Designing a minibinder against an ArsR/SmtB family transcription factor from Wielerella bovis

Target sequence: MIILLIRQPENYVSGCLNCYICLVNNNQNKLQMLKTNLTDTQNTLEHTAQMLKAMSHPERLAILLELSRNEASLQELSQYTGLSPTQLSAHLTKMRQLGMVDYTRFMRIVQYRITSDIVRSVLKTLPQYPLERK

Starting binder: SADEILAEFKRELKGASRREARRVVRRYERRMMRAFADLEEEDEDEDEEESEARIEAMEKAFMAMKEAYRRFMAQ

The structures here were modelled rather than measured, so every effect on binding is a prediction.

1. The changes were R26T and R70V. Binder R26 had formed a salt bridge with target E71 while sitting near the like-charged R113, and binder R70 had rested against target N70. The predicted grip on the target loosened, so the starting design remained the parent. No reliable pose emerged, though losing the salt bridge may have contributed.

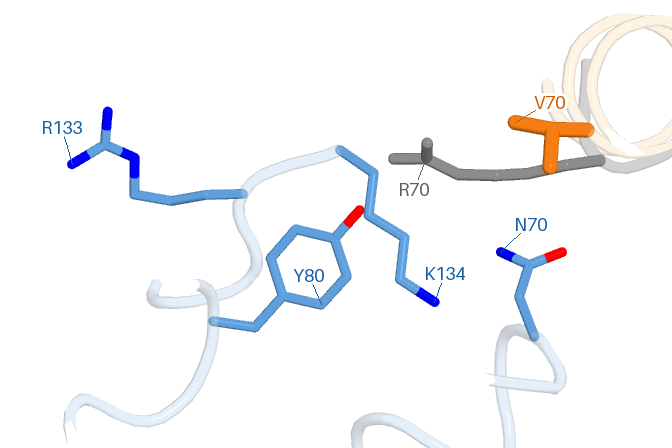
R70V overlaid on the parent's pose near target N70, Y80, R133 and K134, with the old side chain gray, the new one orange and target residues blue. Here and below, any dashes link polar atoms that lie close in one sampled model; the discussion ignores those that don't recur across predictions.

2. This variant combined E29K and F62Y. E29, in the binder's second helix, had sat near the like-charged target E71, while F62, in the third, had lain against target F106 and I109. In a word, predicted binding was better, and by a wide margin, so this became the parent. K29 paired with E71 and touched F106. Y62 kept the ring contacts and added hydrogen bonds to target E71 and Q111. The binder also shifted, giving up R26's salt bridge and bringing its K66 to target E76 and its E67 to Y80. Turning repulsion into attraction and adding a well-placed hydroxyl could both have helped.

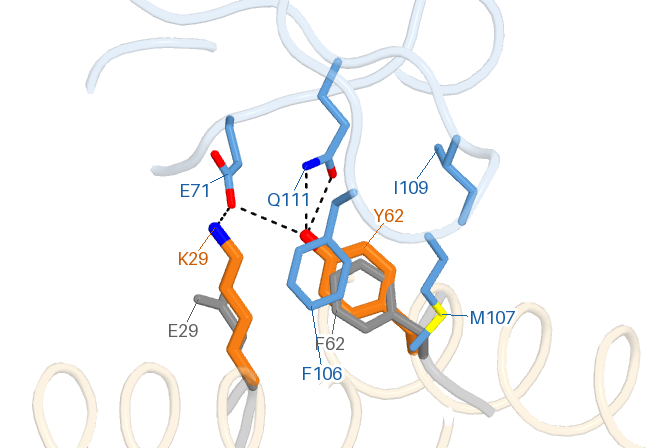
F62Y and E29K with target E71, F106, M107, I109 and Q111, the old binder overlaid on the new pose.

3. Next came M63R and A74K. M63 had touched target E76 and I109, and A74 had touched target L131. The pair appeared to compromise predicted binding and was dropped. R63 kept I109 but made no salt bridge with E76, and K74 lay against target E132 instead of L131. Binder E67 and R70 lost their contacts with Y80 and L131, respectively. The added charges seemingly found no partners to repay those losses.

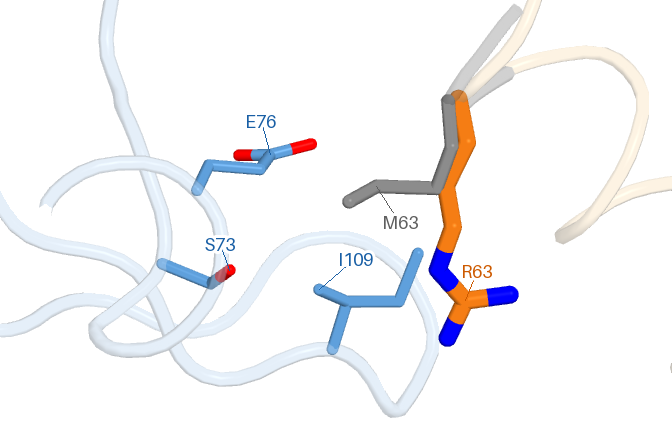
M63R beside target S73, E76 and I109.

4. Y62M came with R70M. Y62 had hydrogen-bonded to target E71 and Q111 and covered F106 and I109. In the parent's pose, binder R70 had paired with target E66 and leaned on Y80 and L131, despite nearby positive charges. The variant was modelled as far less sticky and was set aside. It had no dependable pose. Methionine can supply neither tyrosine's hydroxyl nor arginine's charge, and either loss could have mattered.

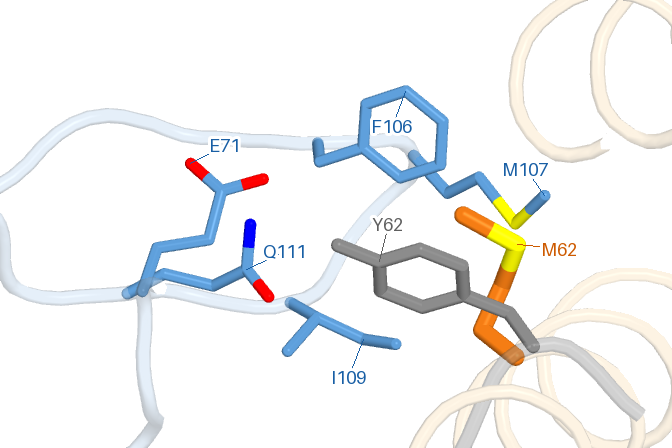
Y62M overlaid on the parent's pose, with target E71, F106, M107, I109 and Q111.

5. E56L and E59K both altered the third helix. E56 had only grazed target R108, whereas E59 had nestled against M107, R108 and I109, holding R108 by a salt bridge and a backbone hydrogen bond. Predicted affinity was severely compromised, and the parent stayed. The model could not place this binder with confidence. I suspect the charge reversal at 59, which would have set lysine against arginine.

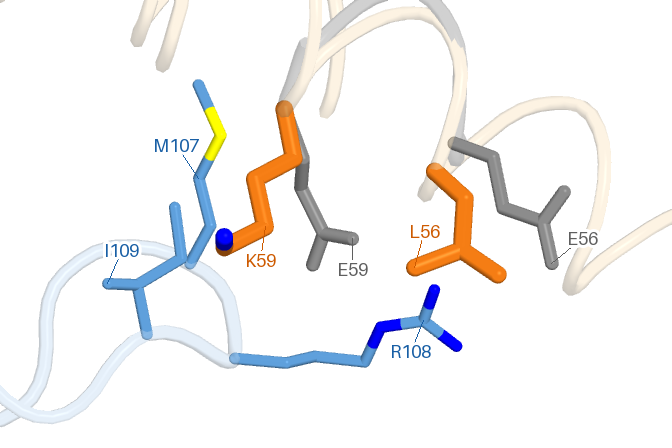
E59K and E56L overlaid on the parent's pose, with target M107, R108 and I109.

6. The next pair was K66P and R70S. Binder K66 had made a salt bridge to target E76 and a hydrogen bond to Q111, while binder R70 had engaged target E66, Y80 and L131. The computed grip loosened sharply, and neither change was kept. No convincing pose was found. Both replacements removed a positive charge facing a glutamate, and proline may also have distorted the helix.

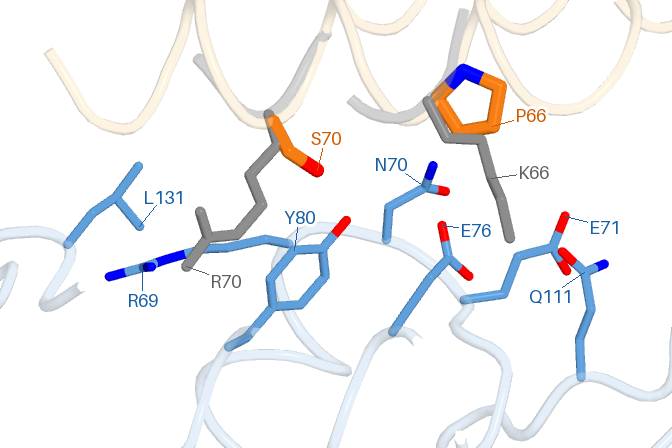
R70S and K66P overlaid on the parent's pose, with target R69, N70, E71, E76, Y80, Q111 and L131.

7. This variant carried E59F and M63I. E59 had gripped target R108 and its neighbors, and M63 had rested on target E76 and I109. My verdict from the prediction was much worse, leaving the parent in place. The binding mode was uncertain. Phenylalanine could not have reproduced E59's polar bonds, and beta-branched isoleucine may have suited the helix less well than methionine.

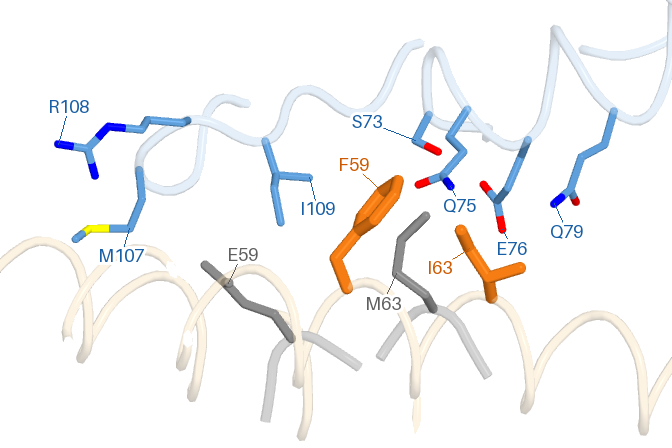
E59F and M63I with target S73, Q75, E76, Q79, M107, R108 and I109.

8. R18N and M33I both lay in the second helix. R18 had made no lasting contact with the target, and M33 had touched target F106. Per the model, the pair appeared to weaken binding, so it was discarded. N18 stayed out of contact, while I33 touched both F106 and M107. A few contacts appeared elsewhere, and binder E67 lost its hydrogen bond to target Y80, but the contacts did not clearly explain the decline.

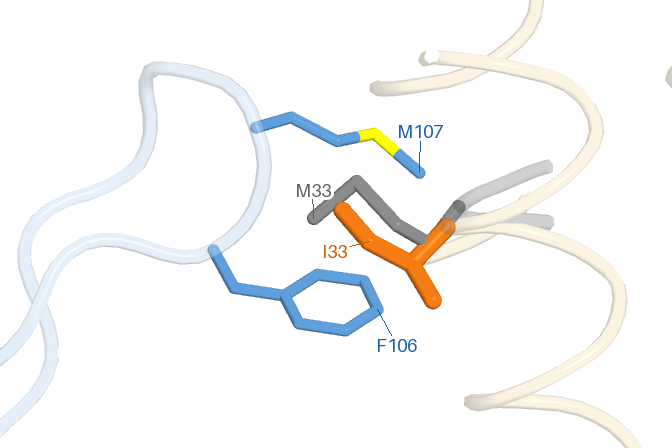
M33I beside target F106 and M107.

9. Then came E52R and E67D. Binder E52 had formed a salt bridge with target R108, and E67 had hydrogen-bonded to target Y80. The changes rendered the binder less sticky in the prediction and were not carried forward. Neither new residue held a steady contact. Arginine had the wrong charge for R108, and aspartate was probably too short to reach Y80.

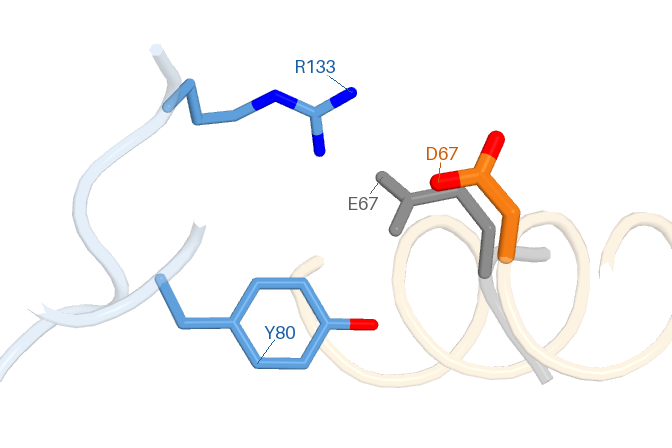
E67D with target Y80 and R133.

10. I55N was paired with Y62L. I55 had just brushed target R108, while Y62 had contacted target E71, F106, I109 and Q111. Together they gave a greatly reduced predicted affinity, and the parent stood. No trustworthy pose resulted. Like methionine, leucine lacked both the ring and the hydroxyl at 62, a plausible cause, although I55N could have shared the blame.

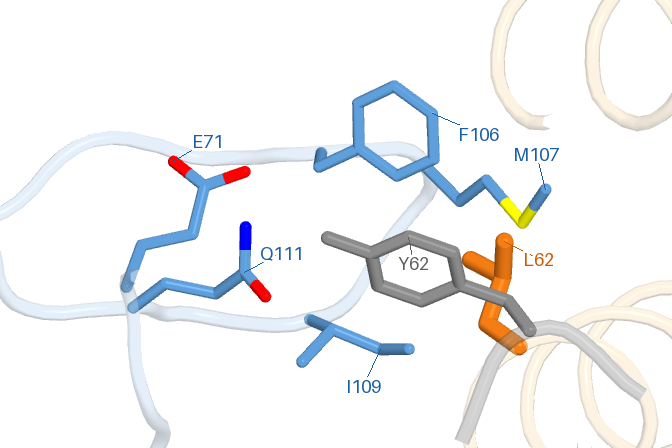
Y62L overlaid on the parent's pose, with target E71, F106, M107, I109 and Q111.

11. Y69N and A74W sat near the binder's C-terminus. Binder Y69 had lain against target N70, and A74 against target L131. The modelled grip neither tightened nor loosened appreciably, so the parent was retained. N69 only skimmed N70, while W74 touched target R69 as well as L131. Either this edge of the interface was tolerant, or a gain offset a loss.

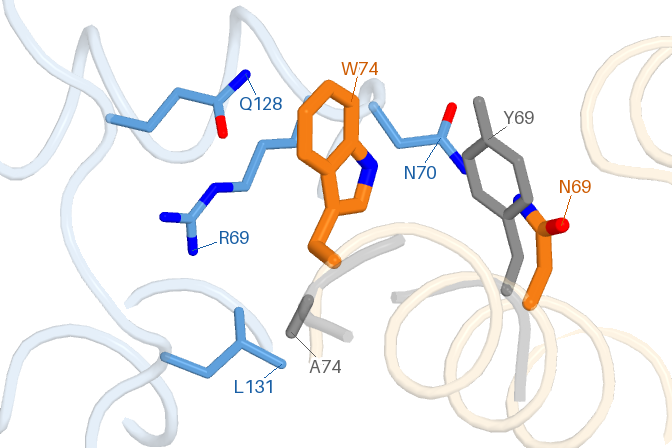
A74W and Y69N with target R69, N70, Q128 and L131.

12. This variant made M58I and Y62F. M58 had touched target M107, and Y62 had combined ring contacts with hydrogen bonds to target E71 and Q111. Summed up, the prediction was worse, and the changes were dropped. I58 still touched M107, and F62 still covered F106, I109 and Q111, but the hydrogen bonds were gone. That suggested the hydroxyl was useful, although M58I kept this from being a clean test.

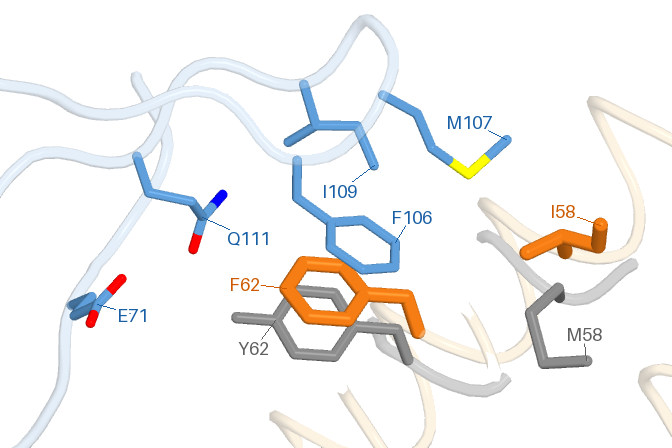
Y62F and M58I with target E71, F106, M107, I109 and Q111.

13. E59H came with M63L. E59 had been bonded to target R108 through both its side chain and its backbone, and M63 had spanned target E76 and I109. The pair appeared to damage predicted binding badly and was rejected. H59 hydrogen-bonded to the backbone of M107 instead, and L63 lost I109. Binder E40 picked up a salt bridge to R108 as E52 lost its own. An acid elsewhere apparently could not stand in for E59, though L63 may also have hurt.

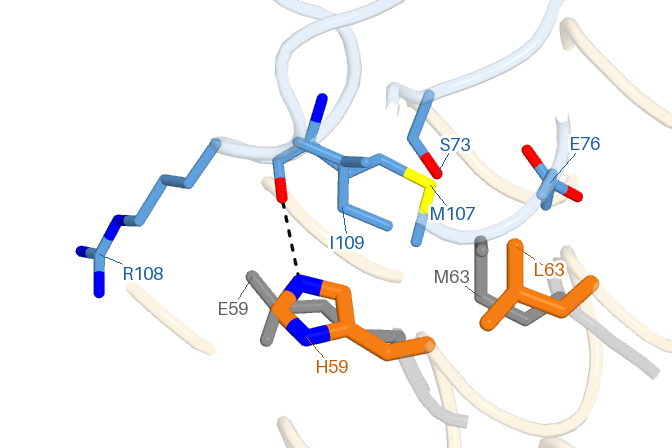
E59H and M63L with target S73, E76, M107, R108 and I109.

14. Here the changes were K29R and K66F. K29 had paired with target E71 and touched F106, while binder K66 had bonded to target E76 and Q111. The binder came out much less sticky in the model, so both lysines stayed. R29 kept the salt bridge but left F106, and F66 merely leaned on Q111. The pose shifted, separating binder Y62 from Q111 and E67 from Y80. Losing K66's polar bonds seemed the likelier cause, since R29 preserved its charge.

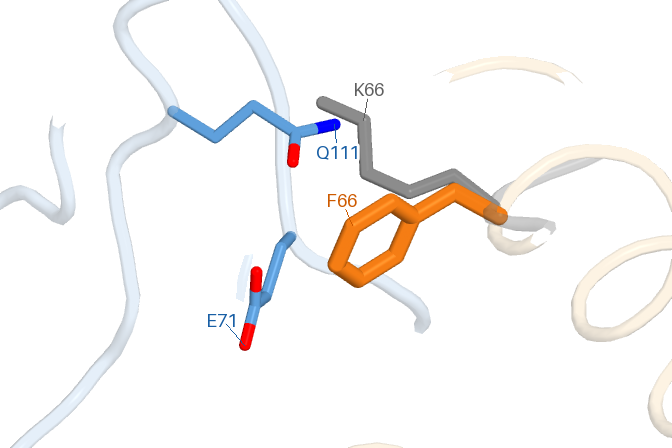
K66F with target E71 and Q111, the old binder overlaid on the new pose.

15. M32E was combined with E59D. M32 had made only glancing contact with target M107, and E59 had fitted against target M107, R108 and I109. Computed affinity fell steeply, and the parent was unchanged. The model settled on no clear pose. Aspartate kept the charge with less reach, so length may matter at 59, but a new acid near the hydrophobic M107 could also have been costly.

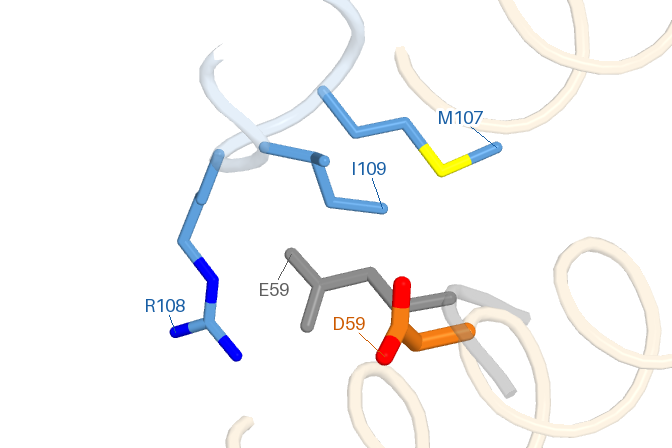
E59D overlaid on the parent's pose, with target M107, R108 and I109.

16. This variant introduced I55L and E56S, both at residues that had only grazed target R108. The predicted grip tightened, and it became the new parent. L55 now rested against R108, S56 stayed marginal, and binder M33 gained contact with target M107. Leucine's shape may have fitted the aliphatic stretch of the arginine better, though the two changes were not tested separately.

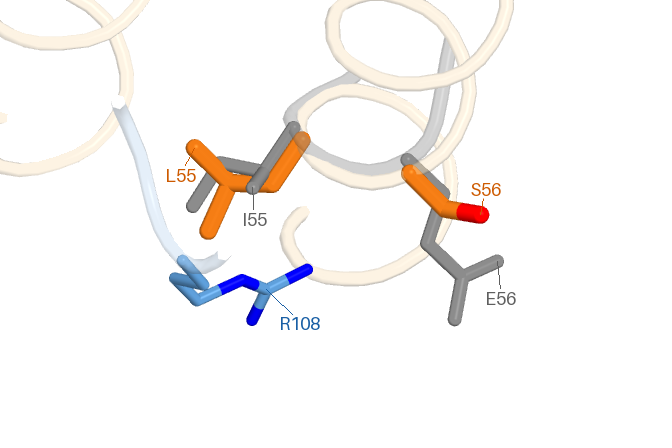
I55L and E56S beside target R108.

17. M33G was paired with M63Y. M33 had lain against target F106 and M107, and M63 against target E76 and I109. In a word, the prediction was better, and both changes were carried forward. Y63 kept those contacts and added a hydrogen bond to target S73. G33 hardly reached the target, and binder Y62 lost a contact with M107. The new hydrogen bond was a plausible source of the gain, but glycine's part remained unclear.

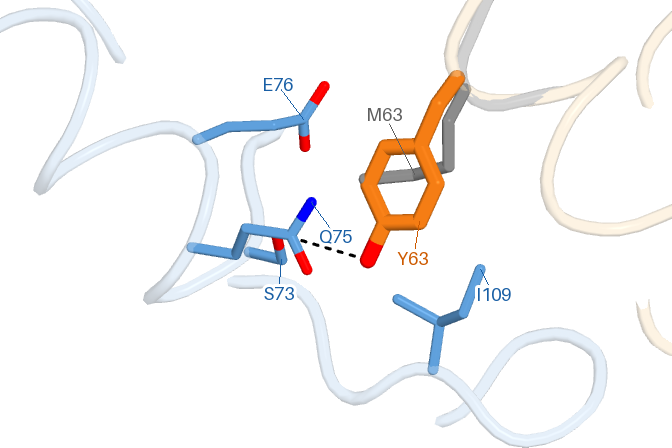
M63Y with target S73, Q75, E76 and I109.

That variant was the best overall, with a confidently modelled interface and far better predicted binding than the start. It carried E29K, M33G, I55L, E56S, F62Y and M63Y.

Final binder: SADEILAEFKRELKGASRREARRVVRRYKRRMGRAFADLEEEDEDEDEEESEARLSAMEKAYYAMKEAYRRFMAQ

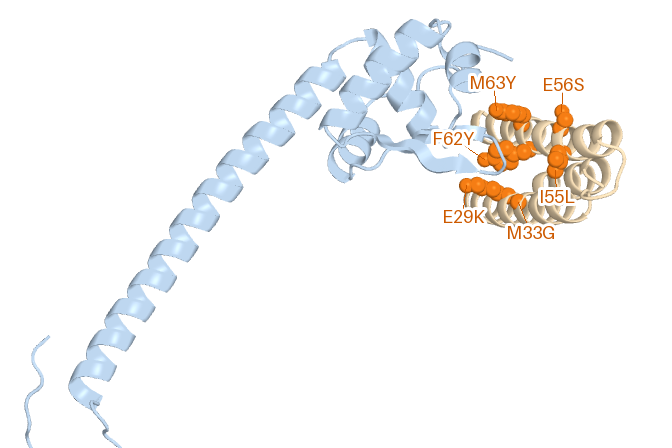
The final complex, with the target pale blue, the binder pale orange and the side chains that differ from the start as orange spheres.

The predictions favored a binder that covered the target's F106 to Q111 stretch and matched the charges around it. At binder position 59 they favored glutamate, holding target R108 by both side chain and backbone, with E52 and L55 in support and F36 and M58 against target M107. At 62 and 63 they favored tyrosines, which combined packing on target I109 with hydrogen bonds to target E71 and Q111 (from 62) and S73 (from 63). Positive side chains suited the acidic residues nearby: binder K29 for target E71, binder K66 for target E76, and binder R70 for target E66.

The predictions disfavored replacing E59, even with aspartate, removing the ring or hydroxyl at 62, stripping the charge from binder 66 or 70, and facing R108 with positive residues. Binder positions 33, 56, 69 and 74 looked more permissive, depending on the substitution. Since every variant carried two changes, these preferences for individual positions remain inferences.